The site on this target poses a mixed chemical problem: a helix end, neighbouring loops and strands put positive and negative side chains beside exposed backbone and a few hydrophobic groups. A binder has to repay the cost of stripping water from the polar groups while fitting the surface between them. The target is the NAD-binding component of a potassium transport system from Desulfobacter postgatei, possibly just one domain of it. All structures and binding outcomes here are computer predictions, not measurements.

Target sequence: MKQFLIVGLGNFGFHLATHLYGKGHDVMAIDKSPVLVQSIKDLVTQAVIADATDGAALKELGVKNVDTAVFCSDRKKGWTH

Starting antibody Fv: VH: QVQLKESGPGLVAPSQSLSITCTVSGFSLTYRIVNWVRQPPGKGLEWLGMIYTDGDASYNSALKSRLSISKDNSKSQVFLKMNSLHTDDTARYYCARNDKNAMAYWGQGTTLTVSS VL: DIQMTQSPASLSASVGETVTITCRASGNINNKLAWYQQKQGKSPQLLVYYASNLADGVPSRFSGSGSGTQYSLKINSLQPEDFGSYYCQHFREPPLTFGGGTKLEIK

Structure prediction before any mutation:
Amino acid sequence: MKQFLIVGLGNFGFHLATHLYGKGHDVMAIDKSPVLVQSIKDLVTQAVIADATDGAALKELGVKNVDTAVFCSDRKKGWTH
Amino acid sequence: QVQLKESGPGLVAPSQSLSITCTVSGFSLTYRIVNWVRQPPGKGLEWLGMIYTDGDASYNSALKSRLSISKDNSKSQVFLKMNSLHTDDTARYYCARNDKNAMAYWGQGTTLTVSS
Amino acid sequence: DIQMTQSPASLSASVGETVTITCRASGNINNKLAWYQQKQGKSPQLLVYYASNLADGVPSRFSGSGSGTQYSLKINSLQPEDFGSYYCQHFREPPLTFGGGTKLEIK
Repeated sequence: MKQFLIVGLGNFGFHLATHLYGKGHDVMAIDKSPVLVQSIKDLVTQAVIADATDGAALKELGVKNVDTAVFCSDRKKGWTH
Repeated sequence: QVQLKESGPGLVAPSQSLSITCTVSGFSLTYRIVNWVRQPPGKGLEWLGMIYTDGDASYNSALKSRLSISKDNSKSQVFLKMNSLHTDDTARYYCARNDKNAMAYWGQGTTLTVSS
Repeated sequence: DIQMTQSPASLSASVGETVTITCRASGNINNKLAWYQQKQGKSPQLLVYYASNLADGVPSRFSGSGSGTQYSLKINSLQPEDFGSYYCQHFREPPLTFGGGTKLEIK
């Protein structure tokens, strides 16, 4: 069992986080959206509303102690496809 | 609400096989790990194994050669099979759901007696 | 495999006393430890998860502590409903072994 940080809870991040949790790993899931965090909070070890670009916020969460961090982005930046 | 219920044969002869079903409600097996645990009369708890959300399983090392855990997500059922029963396999058998590195929800258990 | 050594195996105490039950893991379990209470004829019930967090509805007279390989469950001011069996379990990696149990009896 390992400790994972999943940042960004779009389709990919959500499925990765819940899959890793379902394999018995510890999963911290982070997103800026309260709605996305609420949707996953009971499907991972811990779900936190936070801005992953804020190094002070990440330090406060203790994220440097994880085995693996995955930064997911499936947000479109003003384009489709 | 979250519930788990075990059902099994009650009495089985030595050398036969055990099949116990855990029927769950109030949650989906696509998102939750389920464990099997047994308790011989007057004895402590023994972890038997667990089934992951993808259908893979982990087993107690001493019993692995005799155990099989499977599930049917659509029927909300988890299955425990144990071959080559001994009288030492007499116990109450539980299923329990994992929550955040703990087994927060337990079934009532079902008793198996292996008669000599 | 990680083994859990739980002590004492049995304990007699009076209502109002404070008792401590301990578990030692054969390797570091990183606070991935749960405590359960089992009353006679009933299923186990979760008391503590992640070494020190009380499960919902558990009275504050229960507390868990420890780190690394050494963990304790403390019960302050014992009540009549606290007598029964107690088990620790680690969640570091399969097999998720239990401690041998502690039977807490009225003196």

HC and LC mark the antibody's heavy and light chains, each numbered sequentially rather than by an antibody scheme. Each design is built on, and compared with, the best one so far, called the working design.

Q: In predicted binding, is HC I33G with LC P94L an improvement or a regression over the starting design?

A: A large regression. HC Ile33, in CDR-H1, rests against target Gly22 at the helix end, while LC Pro94, in CDR-L3, only grazes target Met1. The variant cannot be placed reliably, so its contacts are unknown. Glycine may leave a gap over Gly22, but either mutation could be responsible.

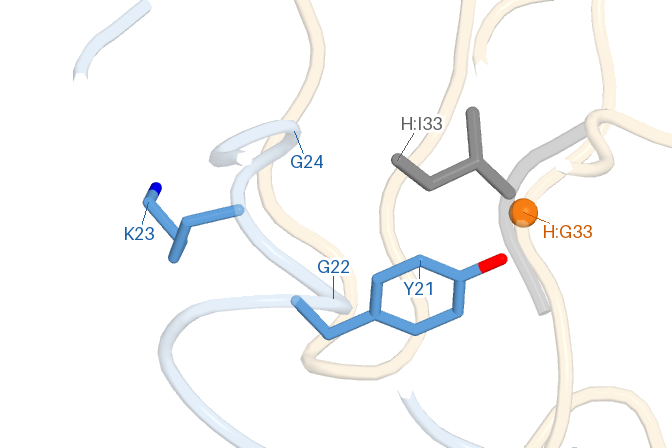
HC I33G, overlaid on the earlier pose near target Tyr21 to Gly24, with the old side chain gray, the new one orange and target residues blue. In every panel, a dashed line is a polar contact in that particular model; the text follows the consensus of the predictions, so the two can differ.

Q: Were the binder to carry HC Y52A, how would it fare?

A: Likely far worse, with no dependable pose. HC Tyr52, in CDR-H2, lies across target Gly22, Lys23 and Gly24. A methyl group probably gives up that contact and offers nothing in exchange.

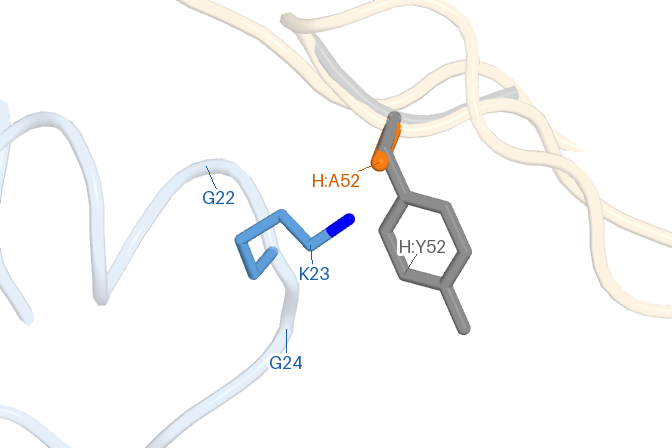
HC Y52A beside target Gly22, Lys23 and Gly24.

Q: If we make LC K32R/R92S, do we lose affinity?

A: Yes, predicted affinity falls. LC Lys32, in CDR-L1, forms a salt bridge with target Asp26; arginine keeps it and also leans on target Met1. At LC 92, in CDR-L3, arginine and serine both just brush Met1. These contacts do not explain the loss.

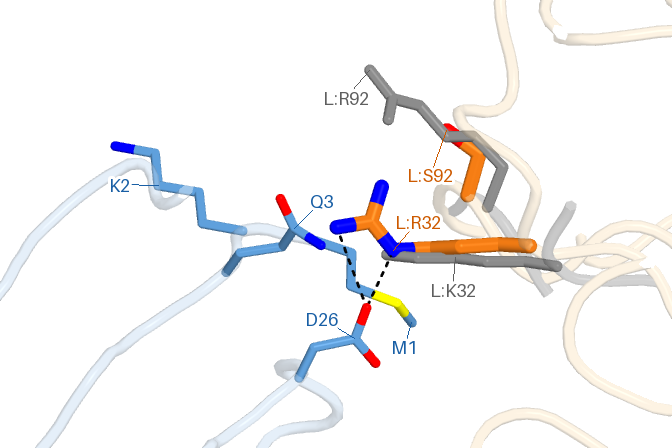
LC K32R/R92S with target Met1, Lys2, Gln3 and Asp26.

Q: Which direction does predicted affinity move with HC R32K and LC K32Y?

A: Upward, and this becomes the working design. HC Lys32, in CDR-H1, keeps arginine's hydrogen bond to the backbone of target Asp42. LC Tyr32 trades the salt bridge for hydrogen bonds to target Gln3 and Asp26, and fits against both residues and Met1. In CDR-H3, HC Lys100 gains a hydrogen bond to the target Thr45 backbone, while HC Asn101 loses its bond to Asp26. A ring with a hydroxyl plausibly suits this partly polar patch, though neither mutation is tested alone.

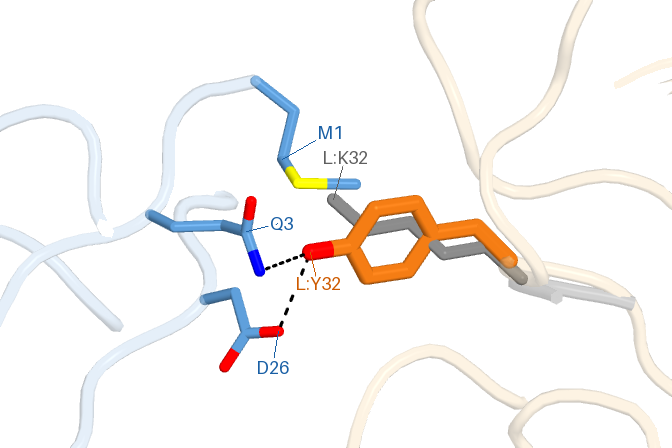
LC K32Y with target Met1, Gln3 and Asp26.

Q: Is HC Y31Q/I33V with LC Y32N a predicted improvement or regression?

A: A severe regression, leaving the pose uncertain. The mutations replace HC Tyr31, which reaches from CDR-H1 to target Thr18 and Leu43, trim HC Ile33 over target Gly22, and remove the LC Tyr32 ring. Lost nonpolar surface is a plausible cause, but the three effects cannot be separated.

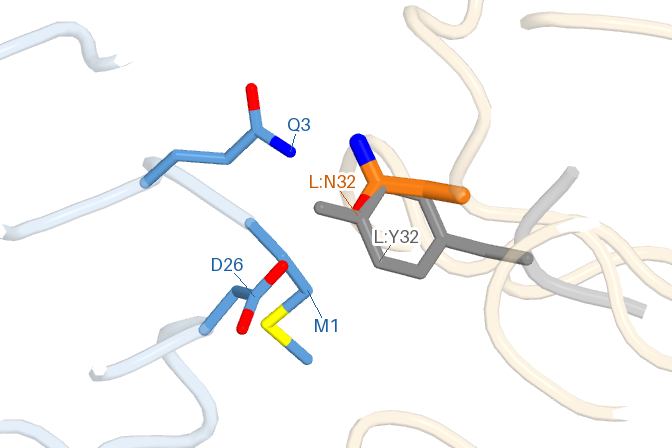
LC Y32N near target Met1, Gln3 and Asp26.

Q: How would a binder carrying HC Y52M/T53D and LC Y32L fare?

A: Likely much worse; no trustworthy complex emerges. In the working design, HC Tyr52 rests on target Lys23, and its neighbour HC Thr53 sits against target Gly22 and hydrogen-bonds to its backbone. Aspartate may be poorly suited beside a backbone carbonyl, and leucine at LC 32 cannot make tyrosine's hydrogen bonds to target Gln3 and Asp26.

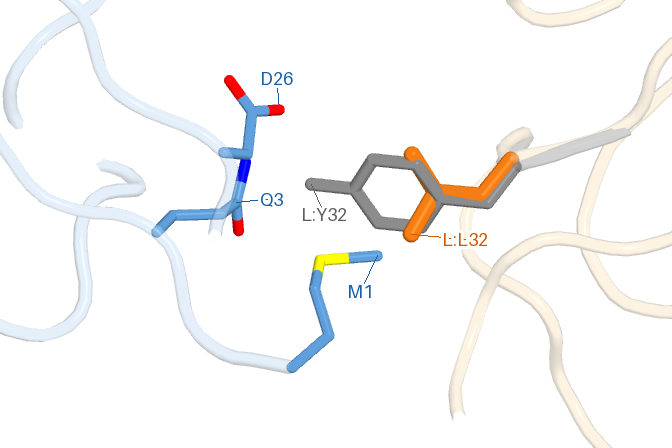
LC Y32L, overlaid on the earlier pose, with target Met1, Gln3 and Asp26.

Q: Does HC D54A/K100S/N101I cost us affinity?

A: Yes, predicted affinity falls sharply, and the binder finds no reliable position. HC Asp54, in CDR-H2, normally pairs with target Lys23. HC Lys100 bonds to target Tyr21 through its own backbone and also reaches the Thr45 backbone, while HC Asn101 only skims target Gly24, Asp26 and Thr45. Removing both a salt bridge and lysine's long reach could account for the drop.

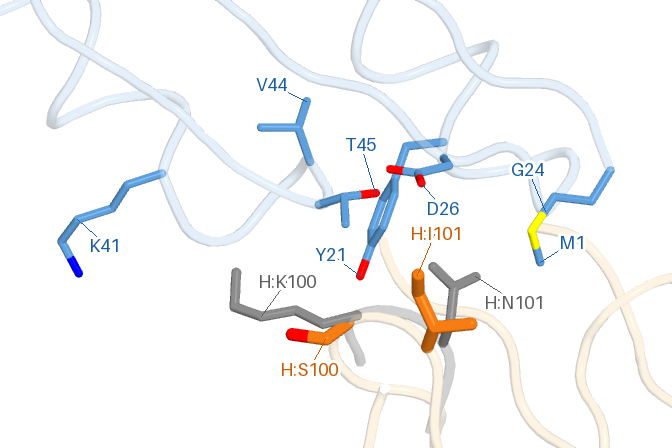
HC K100S/N101I among target residues including Tyr21, Asp26, Lys41, Val44 and Thr45.

Q: Which way does predicted affinity go with HC I33A/N101D?

A: Steeply downward, with the pose unresolved. Alanine offers less surface to target Gly22 than isoleucine does, and aspartate replaces a lightly contacting amide near target Asp26. A cavity, charge repulsion or both may be at work.

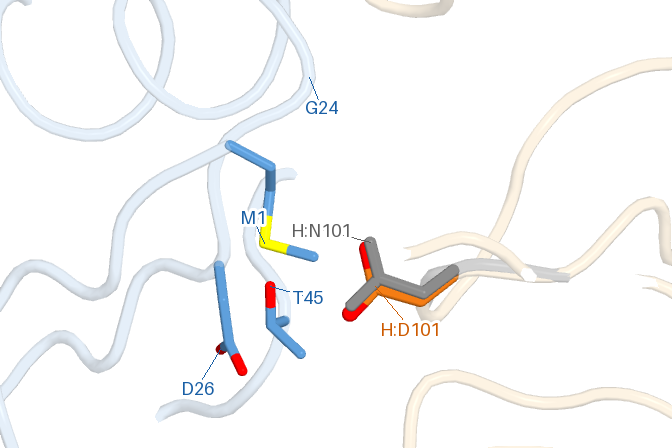
HC N101D, overlaid on the earlier pose, with target Met1, Gly24, Asp26 and Thr45.

Q: In modelled binding, is HC Y31V/Y52R with LC Y32N an improvement or a regression?

A: A large regression, without a credible pose. Three tyrosines go at once: HC 31 from target Thr18 and Leu43, HC 52 from target Lys23, and LC 32 from target Met1, Gln3 and Asp26. Arginine may also repel Lys23, though its share is unknown.

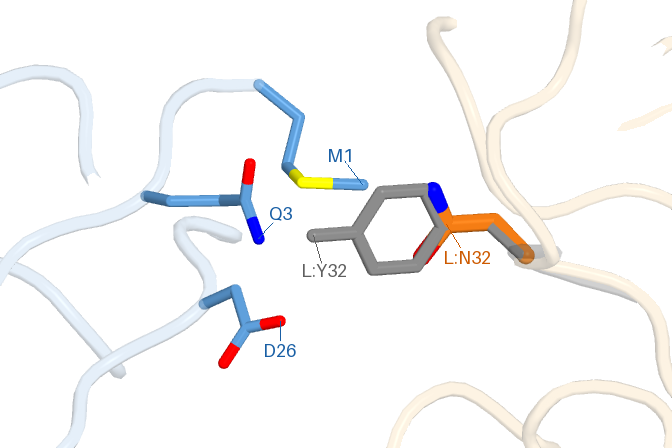
LC Y32N, overlaid on the earlier pose, beside target Met1, Gln3 and Asp26.

Q: Were the binder to carry HC T53I, how would it compare with the working design?

A: Likely far worse, and it cannot be positioned with confidence. HC Thr53 makes two hydrogen bonds to the target Gly22 backbone, one from its own backbone. Isoleucine is similarly branched but larger and lacks the hydroxyl, suggesting that this spot needs a compact hydrogen-bond donor.

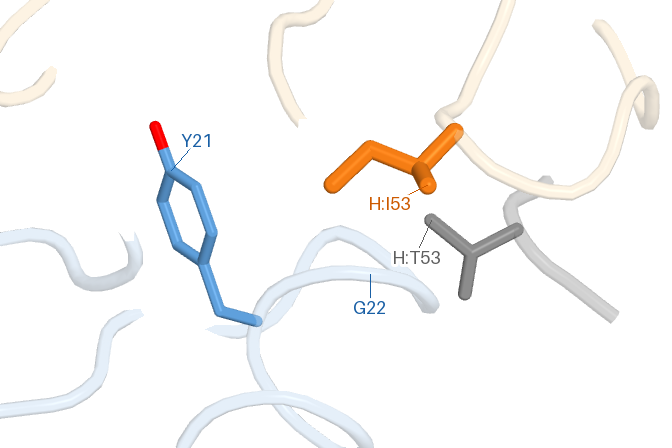
HC T53I next to target Tyr21 and Gly22.

Q: If we make HC Y31R/K32R/D99K, do we lose affinity?

A: Yes, by a wide margin in the prediction. HC Arg31 keeps contact with target Leu43 but loses Thr18. HC Arg32 retains the bond to the target Asp42 backbone and adds contact with that residue. At HC 99, in CDR-H3, lysine grazes target Tyr21 as aspartate did. HC Thr53 also loses one hydrogen bond to target Gly22, so a poorer fit along the helix may be the cause.

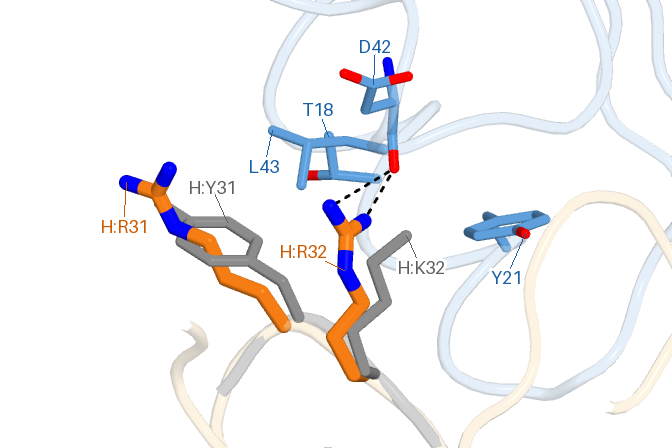
HC Y31R/K32R with target Thr18, Tyr21, Asp42 and Leu43.

Q: Which direction does computed affinity move with HC Y52D?

A: Upward, giving a new working design. Aspartate keeps tyrosine's contact with target Lys23 and adds a salt bridge, joining HC Asp54 and Asp56 around that lysine. HC Asp54 also gains a hydrogen bond to target His19. Since alanine here fares badly, the benefit probably comes from the charge rather than the smaller size.

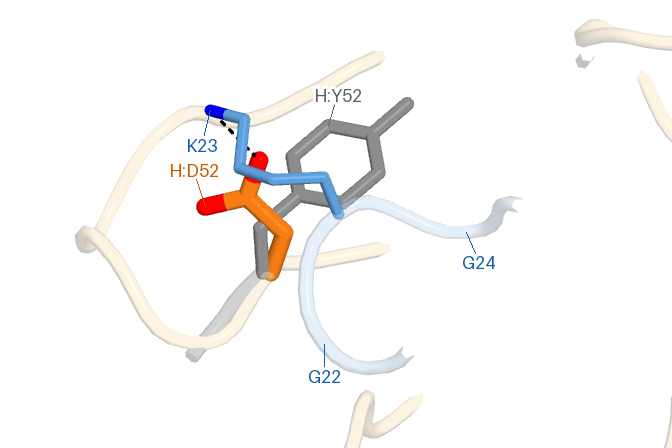
HC Y52D with target Gly22, Lys23 and Gly24.

Q: Is LC R92Q/E93F predicted to be an improvement or a regression?

A: A regression. In the working design, LC Arg92 hydrogen-bonds to the backbone of target Met1, whereas glutamine merely brushes that residue. LC Glu93 has no lasting target contact, and phenylalanine only grazes Met1. HC Asn101 settles against Met1, but this apparently does not make up for the lost bond.

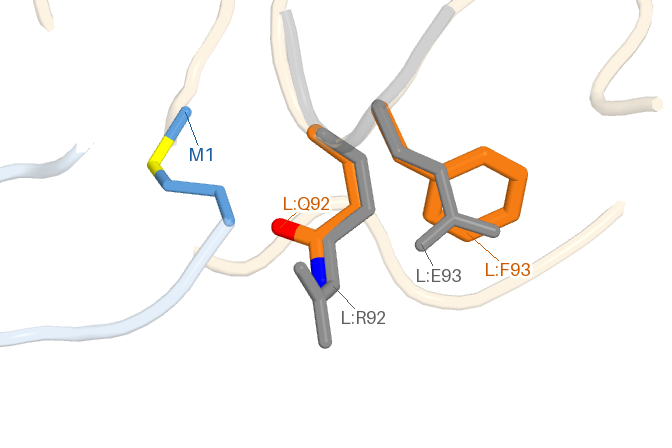
LC R92Q/E93F beside target Met1.

Q: How would the binder fare with HC K32Y/N101H and LC Y32N?

A: Likely much worse, with no reliable pose. The mutations replace HC Lys32, which bonds to the target Asp42 backbone, enlarge the lightly contacting HC Asn101, and shorten LC Tyr32. Asparagine may be unable to span target Gln3 and Asp26, but it is only ever tried alongside other mutations.

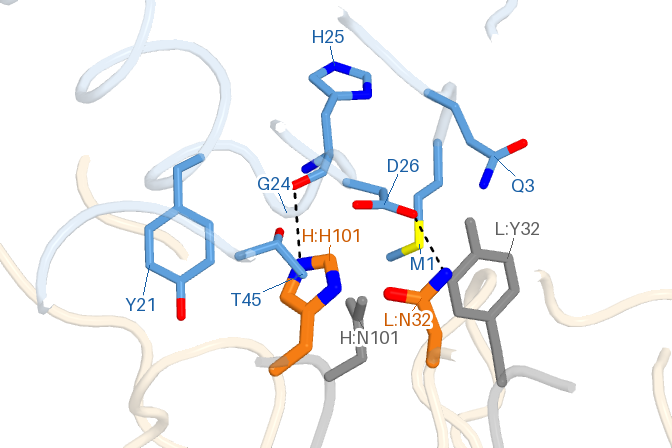
HC N101H and LC Y32N among target residues including Met1, Gln3, Gly24, Asp26 and Thr45.

Q: If we make HC K32H/D99H and LC N30D, do we lose affinity?

A: No, predicted affinity rises, and all three are carried forward. HC His32 gives up the bond to the target Asp42 backbone and only skims target Tyr21, Asp42 and Leu43. HC His99 brushes Tyr21 and Asp42 as aspartate did. LC 30, in CDR-L1, has no steady contact before or after. The contacts do not explain the gain, though they suggest the Asp42 bond is dispensable.

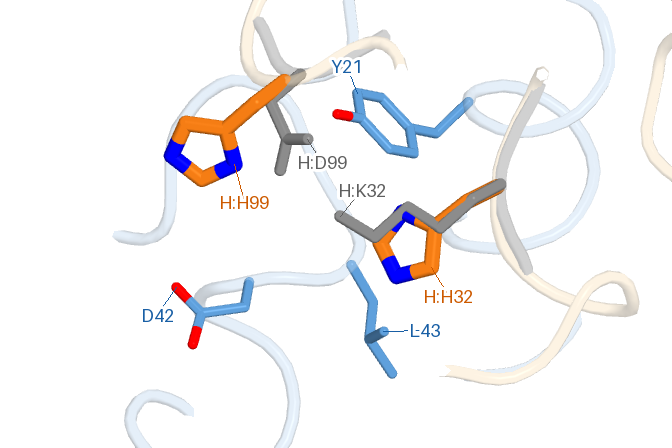
HC K32H/D99H with target Tyr21, Asp42 and Leu43.

Q: Which way does predicted affinity move with HC Y31M/D52S?

A: Far downward. HC Met31 still lies against target Thr18 and Leu43, but HC Ser52 loses the salt bridge and only grazes target Gly22 and Lys23. HC Asp54 also lets go of target His19. Weaker pairing around Lys23 is the likelier cause, although methionine may contribute.

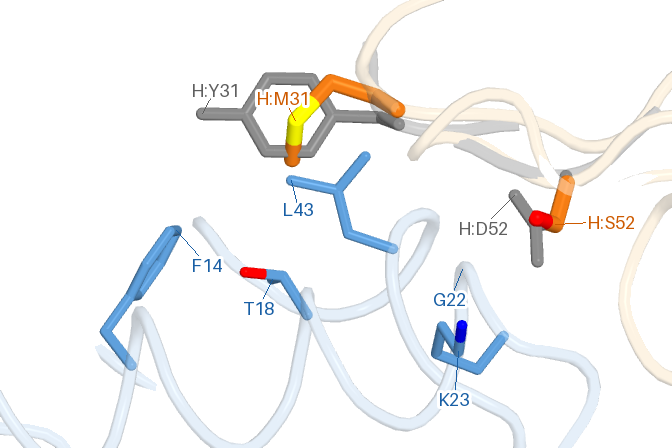
HC Y31M/D52S with target Phe14, Thr18, Gly22, Lys23 and Leu43.

The best design overall carries HC K32H/Y52D/D99H and LC N30D/K32Y. It is predicted to bind far better than the start, with a confidently modelled interface.

Final sequence: VH: QVQLKESGPGLVAPSQSLSITCTVSGFSLTYHIVNWVRQPPGKGLEWLGMIDTDGDASYNSALKSRLSISKDNSKSQVFLKMNSLHTDDTARYYCARNHKNAMAYWGQGTTLTVSS VL: DIQMTQSPASLSASVGETVTITCRASGNIDNYLAWYQQKQGKSPQLLVYYASNLADGVPSRFSGSGSGTQYSLKINSLQPEDFGSYYCQHFREPPLTFGGGTKLEIK

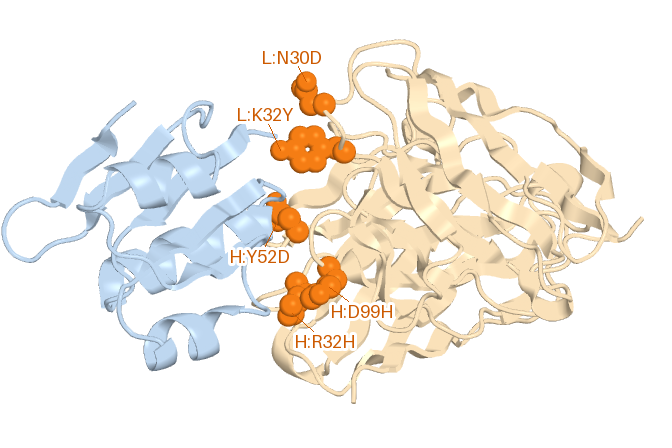
The final complex, with the target pale blue, the binder pale orange and side chains that differ from the start as orange spheres.

The predictions favor a binder that grips the helix end. Target Lys23 is best met by aspartates at HC 52, 54 and 56, with Asp54 also reaching target His19. Target Gly22 takes a compact hydrogen-bonding threonine at HC 53 and a hydrophobic isoleucine at HC 33. Single mutations support the choices at HC 52 and 53; the rest relies on contacts and combined changes.

Around this core, the predictions favor HC Tyr31 over target Thr18 and Leu43, and the long HC Lys100 reaching the backbone of target Lys41, Val44 and Thr45. LC Tyr32 supplies a ring and hydroxyl for target Met1, Gln3 and Asp26, and LC Arg92 a hydrogen bond to the Met1 backbone. They argue against a small neutral residue at HC 52 or isoleucine at HC 53 and, less directly, against shrinking HC Ile33, removing the HC 31 or LC 32 ring, or placing positive charge beside target Lys23.